The target was a SET domain-containing protein from Euteleostomi, and the sequence used may represent just one domain of it.

Target sequence: MALPQGTYETLDDIPAHVWKGLPNSMKLGPSAVNPNRIGVWASRLIPKGKRFGPFVGERKKRSQVTSNVYMWEVYFPASGWMCVDATDPMKGNWLRYVNWARSSQEQNLFPLEINRAIYYKVLRWKPRFKKNKNPHCCIIS

The binding site lay mostly on the target's strands and nearby loops, where aromatic and aliphatic side chains sat among charged ones. The binder was a 66-residue minibinder that met this surface with its second and third helices.

Starting binder sequence: MTADEELYERLKARARERFPDTAKSLALIEELLREIIEAVVPSFEGSEDELFHQFRNFYRNRARRQ

Predicted starting complex, target first:
């Protein structure tokens, strides 16, 4: 079940398989962009070009998806446009907790499609926000 | 004109044929193409058509966001 609007995500709600799949370089904790959500935090500088993935989710038609927050649309030659949907935390991996950018200035990950799967590539782990104390939050757009 | 600038202009022309002719859409096309040229193209092993499929997917996903 997707969390109801206005409901807090907590660390206790994160499925065991998500923790098992979490890279050693990453931590889960309160989001920098929405404190009611969990976000992904790098524990150290991640090199530009590093890839994480694939984004895990259920393949569904867009009409079957209840939220666009935890999904990517991907084109499949035989099926047309489909969604890889991780709205249900039991059906996704740690990448579902990477938050959407509010602006391109926040973004440090870029989605890359390889063989009909979405990977998150480190765009530029730039200290553009070095004046701010939290430059390590993973944000994608 | 550099190779990256030539690629940008070709992809932009293709995108403008496929997507709405509005100021908002053009801004999104331009922003996303600059990101793709910087982040994807240096290590991309596919054809320009496959690169345009990357762009189309990300335009669709980003435009849907708001």
């Amino acid at each position: 079940m997707a969390l109801p609007q206005g409901t807090y995500e907590t660390l206790d709600d994160i499925p065991a398989h998500v923790w098992k799949g979490l890279p050693n370089s990453m931590k889960l904790g309160p989001s920098a962009v929405n404190p009611n959500r969990i976000g992904v935090w790098a524990s150290r500088l991640i090199p530009k070009g590093k890839r994480f993935g694939p984004f895990v989710g259920e393949r569904k038609k867009r009409s079957q998806v209840t939220s666009n927050v935890y999904m990517w649309e991907v084109y499949f030659p035989a099926s047309g446009w489909m969604c890889v949907d991780a709205t249900d935390p039991m059906k996704g991996n740690w990448l579902r907790y990477v938050n959407w950018a509010r602006s391109s200035q926040e973004q440090n990950l870029f989605p890359l499609e390889i063989n009909r799967a979405i990977y998150y590539k480190v765009l530029r782990w730039k200290p553009r926000f070095k004046k701010n104390k939290n430059p390590h939050c993973c944000i994608i757009s | 004109m550099t190779a990256d600038e030539e690629l940008y202009e070709r992809l932009k022309a293709r995108a403008r044929e496929r997507f709405p002719d509005t100021a908002k859409s053009l801004a999104l096309i331009e922003e996303l193409l600059r990101e793709i040229i910087e982040a994807v193209v240096p290590s991309f092993e596919g054809s320009e058509d496959e690169l345009f499929h990357q762009f189309r997917n990300f335009y669709r996903n980003r435009a849907r966001r708001q």

In the starting model, binder helix 2 lay across target Phe110, Leu112 and Leu123, while helix 3 ran past target Glu113, Trp81, Glu73 and Trp100. All structures here were predicted, and every outcome was computed from their interfaces rather than measured. Each mutant was compared with the reference, meaning the best design up to that point, initially the starting binder.

## Gln54 to Arg

Changing binder Gln54 to Arg had a negative predicted effect. From helix 3, the glutamine had rested against target Glu113 and hydrogen-bonded to its backbone. Arginine might seem a natural partner for a glutamate, but the mutant could not be placed reliably on the target, so its contacts were unknown. Possibly the longer side chain could not reproduce the backbone bond. Gln54 stayed.

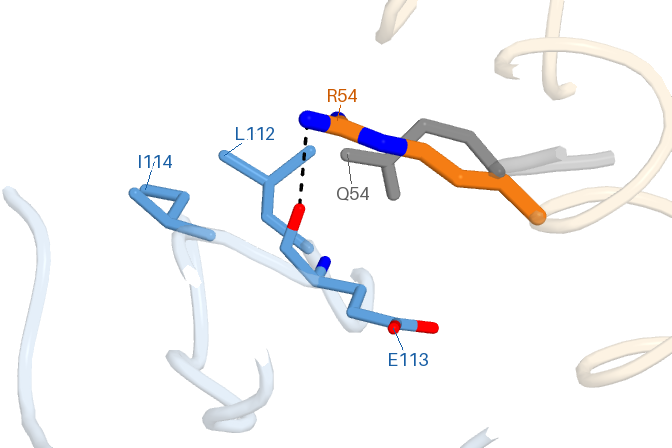
Binder Gln54 to Arg, with the old side chain in gray, the new one in orange, and target Leu112, Glu113 and Ile114 in blue. Here and below, any dashes link polar atoms that lie close in one sampled model; the description keeps to bonds found in a majority of the models.

## Val40 to Ala

The predicted effect of binder Val40 to Ala was neutral. Valine, on helix 2, had nestled against target Phe110 and Leu112, whereas alanine only grazed Leu112. Binder Phe58 meanwhile gained packing against target Trp72, which may have offset the lost hydrophobic contact. The reference was unchanged.

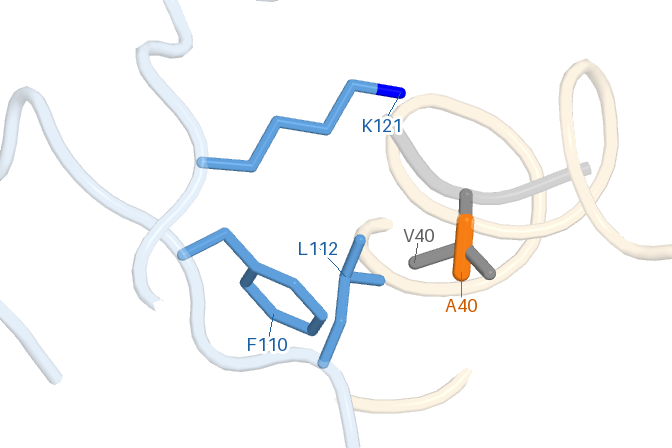
Binder Val40 to Ala beside target Phe110, Leu112 and Lys121.

## Arg64 to Val

Mutating binder Arg64 to Val, near the end of helix 3, made no appreciable predicted difference. The arginine had formed a salt bridge with target Glu73 but also sat near the like charge of target Arg62. Valine gave up both and made a backbone hydrogen bond to target Asn68.

Elsewhere, binder His53 and Gln54 gained packing on target Glu113 and Leu112, respectively, while binder Phe58 left Leu112 and binder Glu38 lost its salt bridge to target Arg124. The gains and losses plausibly cancelled, and Arg64 was retained.

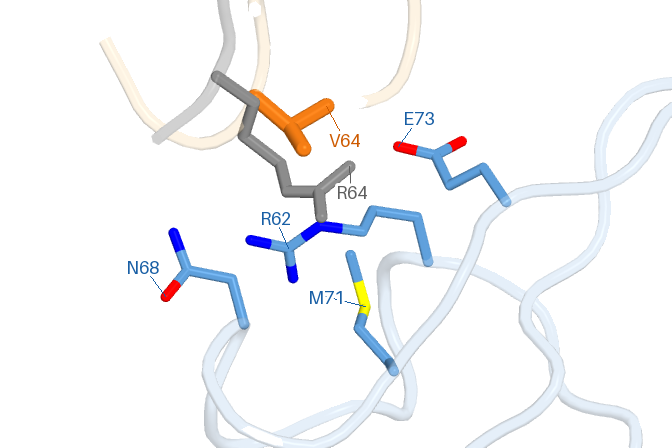
Binder Arg64 to Val with target Arg62, Asn68, Met71 and Glu73.

## Glu38 to Asp

Binder Glu38 to Asp, on helix 2, was predicted to be neutral. Aspartate kept the negative charge but, being a methylene shorter, lost the salt bridge to target Arg124 and found no lasting partner. That bridge therefore seemed to contribute little, as is common for charge pairs exposed to water. The mutation was not kept.

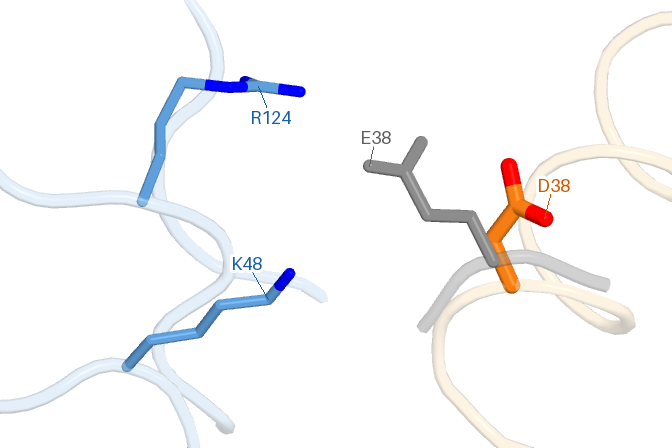
Binder Glu38 to Asp near target Lys48 and Arg124.

## Arg56 to Met

For binder Arg56 to Met, on helix 3, the predicted effect was negligible. Arginine had lain against the ring of target Trp81, a surface that can suit both its hydrocarbon stem and its charged tip. Methionine hardly reached that ring, which suggested that the contact mattered little in this reference. Arginine remained.

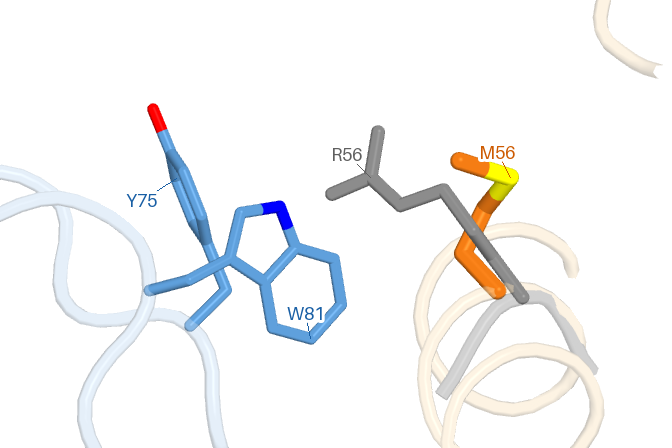
Binder Arg56 to Met next to target Tyr75 and Trp81.

## Arg56 to Ala

Trimming binder Arg56 to Ala had a neutral predicted effect. Packing against target Trp81 dwindled to a faint touch. Nearby, binder Asn57 gained a hydrogen bond to the backbone of target Glu73, and binder Arg60 stopped packing against that glutamate. As with methionine, the long side chain appeared dispensable in the starting design, which remained the reference.

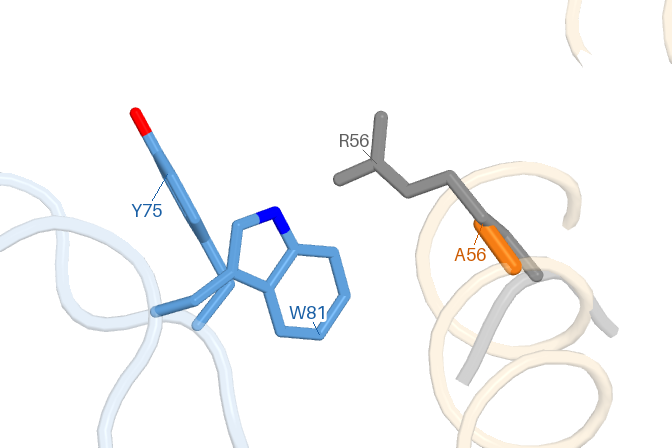
Binder Arg56 to Ala next to target Tyr75 and Trp81.

## Ala39 to Tyr

Binder Ala39 to Tyr had a large positive predicted effect. Alanine, on helix 2, had touched target Leu123 and made a backbone hydrogen bond to target Lys121. Tyrosine preserved both and also reached target Phe110, probably covering surface that a methyl group had left open.

The changes extended further. Binder Glu35 gained a hydrogen bond to target Gln107, and binder Asn57 gained one to the backbone of target Tyr75, while the salt bridge from binder Glu38 to target Arg124 disappeared. The benefit may thus have included a better seating of both helices. This mutant became the reference.

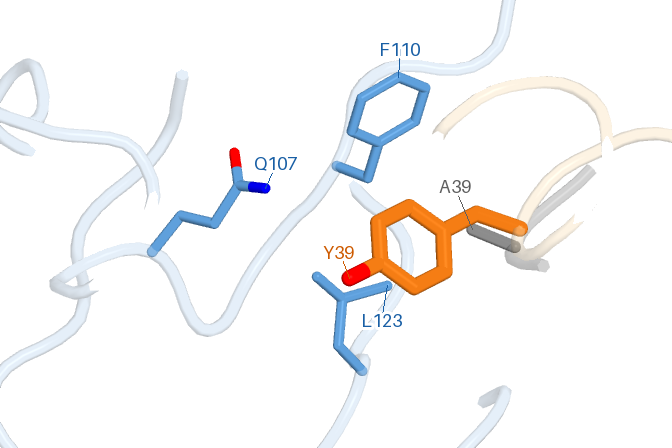
Binder Ala39 to Tyr among target Gln107, Phe110 and Leu123.

## Gln54 to Ile

The predicted effect of binder Gln54 to Ile was strongly negative. Glutamine had packed against target Glu113 and bonded to its backbone, but the mutant gave no trustworthy arrangement from which to read new contacts. Isoleucine's branched, nonpolar side chain cannot make such a bond. Together with the arginine result, this suggested that the position needed both the reach and the amide of glutamine, which was retained.

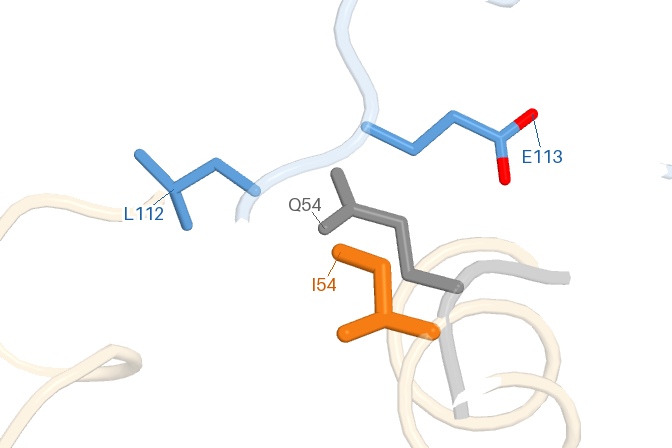
Binder Gln54 to Ile beside target Leu112 and Glu113.

## Arg56 to Ala alongside Tyr39

Binder Arg56 to Ala, repeated in the reference carrying Tyr39, had a negative predicted effect. Here the arginine had leaned on target Tyr75 as well as Trp81. Alanine merely brushed Trp81, and binder Asn57 lost its hydrogen bond to the backbone of target Tyr75.

The arginine had apparently taken on a larger role around Tyr75, a reminder that a neutral result need not transfer from one background to another. The mutation was dropped.

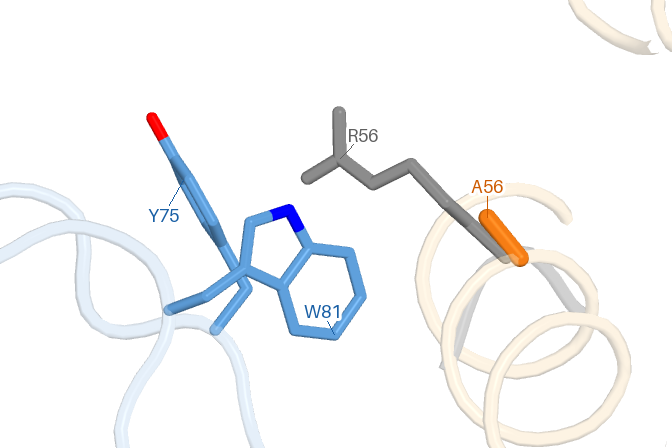
Binder Arg56 to Ala with target Tyr75 and Trp81.

## Glu35 to Gln

Swapping binder Glu35 to Gln, on helix 2, left the prediction essentially unchanged. Both side chains hydrogen-bonded to target Gln107 and lay against target Phe110. Because they are nearly identical in shape, length and hydrogen bonding seemed to matter more here than charge. The reference kept Glu35.

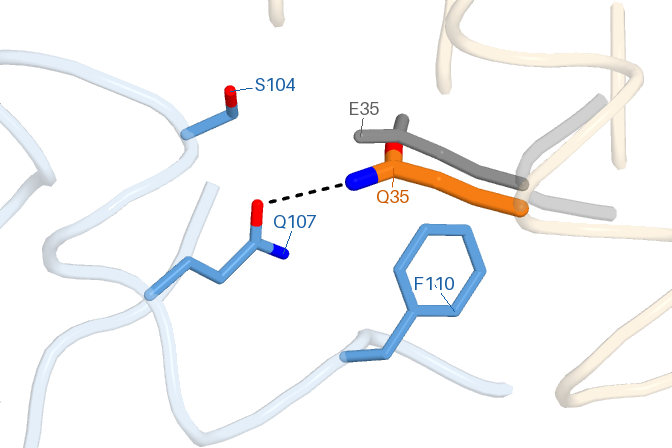
Binder Glu35 to Gln near target Ser104, Gln107 and Phe110.

## Asn57 to Val

With binder Asn57 to Val, on helix 3, the predicted effect was positive. Asparagine had packed against target Trp81 and hydrogen-bonded to target Glu113 and the backbone of target Tyr75. Valine kept the packing without those bonds. Binder Arg56 came away from Trp81, while binder Arg65 gained hydrogen bonds to the backbones of target Asn68 and Met71.

A compact hydrophobic group may have suited the tryptophan better, since a polar group must shed water to enter an interface and its new bonds do not always repay that cost. The contacts at the helix end may also have helped. Val57 joined Tyr39 in the reference.

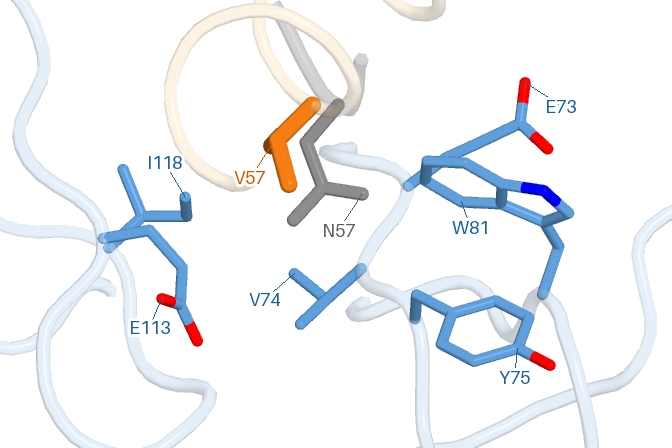
Binder Asn57 to Val among target Glu73, Tyr75, Trp81 and Glu113.

## Phe58 to Asn

Changing binder Phe58 to Asn produced a positive predicted effect. The phenylalanine, on helix 3, had spread over target Phe110, Pro111 and Leu112. Asparagine still touched Phe110 and added a hydrogen bond to the backbone of Pro111. Binder Gln54 now bonded to that backbone too and packed against target Leu112, and binder His53 formed a hydrogen bond to target Glu113.

One reading was that removing the bulky ring let the helix settle against the target strand, where backbone groups were available to polar partners. Asn58 was carried forward with Tyr39 and Val57.

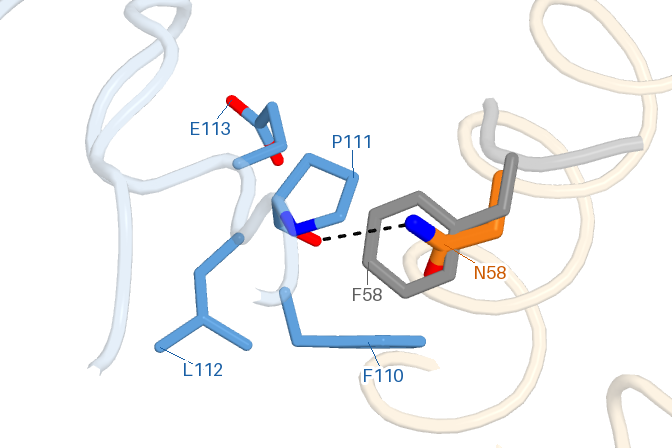
Binder Phe58 to Asn beside target Phe110, Pro111, Leu112 and Glu113.

## Tyr39 to Leu

Binder Tyr39 to Leu came out negative in the prediction. Like tyrosine, leucine contacted target Phe110 and Leu123 and kept the backbone hydrogen bond to target Lys121, so the local contacts did not explain the result. Farther away, binder Gln54 lost its bond to the backbone of target Pro111, perhaps reflecting a small shift in seating. Tyrosine stayed.

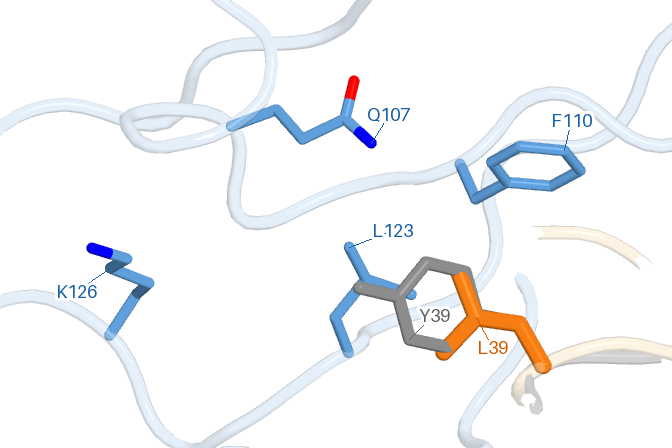
Binder Tyr39 to Leu with target Gln107, Phe110, Leu123 and Lys126.

## Ile36 to Leu

A neutral predicted effect followed from binder Ile36 to Leu, on helix 2. In this reference isoleucine only skimmed target Phe110, and leucine made no consistent contact, suggesting a peripheral position. Hydrogen bonds from binder Gln54 to the target Pro111 backbone and from binder Arg62 to target Gln107 were lost without evident cost. Loss of the former was therefore unlikely to explain the Tyr39 to Leu result by itself. Ile36 was retained.

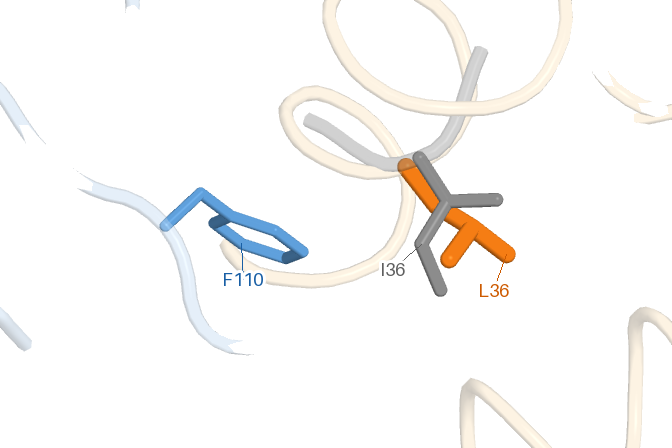
Binder Ile36 to Leu near target Phe110.

## Tyr39 to Gln

The predicted effect of binder Tyr39 to Gln was neutral. Glutamine lost tyrosine's contact with target Phe110 but kept those with Leu123 and Lys121, and it also packed against target Arg124 and bonded to its backbone. Binder Glu38 met target Lys126, binder Arg34 lay against target Arg128 despite their like charges, and binder Glu35 lost its bond to target Gln107.

An aromatic ring was evidently not essential. Across alanine, leucine, tyrosine and glutamine, the position seemed to prefer a long side chain with a polar end. The reference kept Tyr39.

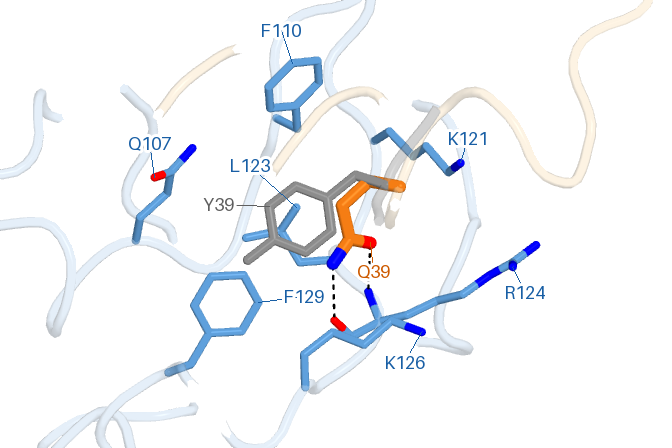
Binder Tyr39 to Gln among target Phe110, Lys121, Leu123, Arg124 and Lys126.

## Arg65 to Lys

Mutating binder Arg65 to Lys, at the end of helix 3, had no clear predicted effect. Lysine preserved the packing against target Trp100 and the hydrogen bond to the backbone of target Asn68, but not the one to target Met71. Either long, positively charged side chain appeared adequate, and arginine remained.

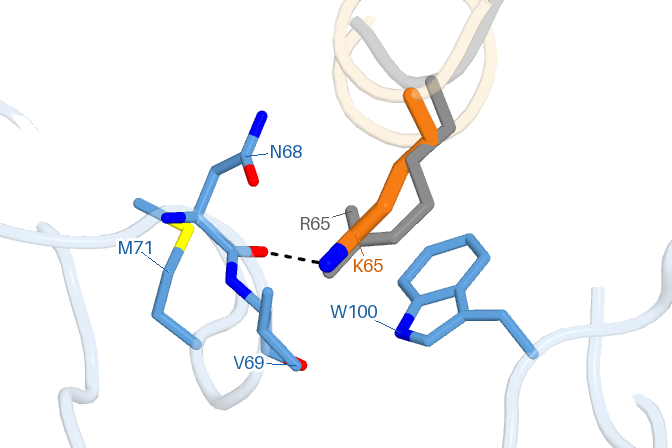
Binder Arg65 to Lys with target Asn68, Val69, Met71 and Trp100.

## The final design and the target's preferences

The best design combined Ala39 to Tyr, Asn57 to Val and Phe58 to Asn. Their joint predicted effect relative to the start was strongly positive, and the interface was modelled with confidence.

Final binder sequence: MTADEELYERLKARARERFPDTAKSLALIEELLREIIEYVVPSFEGSEDELFHQFRVNYRNRARRQ

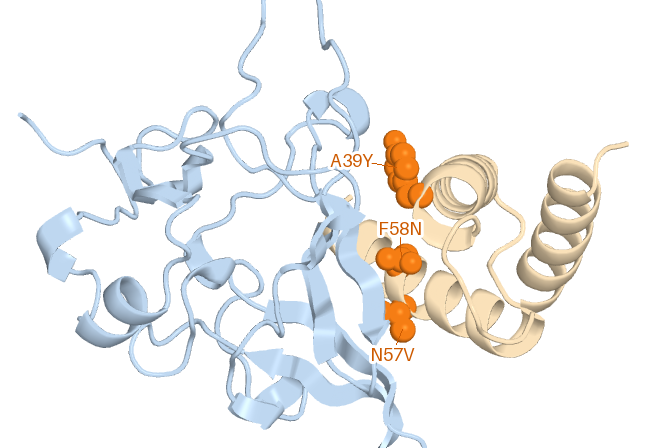
The whole final complex, with the target in pale blue, the binder in pale orange, and the side chains that differ from the start as orange spheres.

On binder helix 2, the predictions favored a long, polar-tipped residue at position 39 beside target Leu123, with tyrosine and glutamine performing similarly. Binder Glu35 and Val40 also covered target Phe110, although they tolerated glutamine and alanine, respectively.

On helix 3, they favored the amides of binder Gln54 and Asn58 against the target backbone from Pro111 to Glu113, and a small hydrophobic residue, Val57, against target Trp81. Arginine or lysine served at binder position 65 beside target Trp100. Binder Arg60 and Asn61 engaged target Glu73, and binder Arg62 engaged target Ser141, but none was mutated, so their importance remained untested.

The predictions argued against arginine or isoleucine at binder position 54, alanine or leucine at 39, and shortening Arg56 while it rested on both target Tyr75 and Trp81. Overall, they favored a binder that covered the target's hydrophobic side chains while offering amides of suitable length to the strand backbone beside them.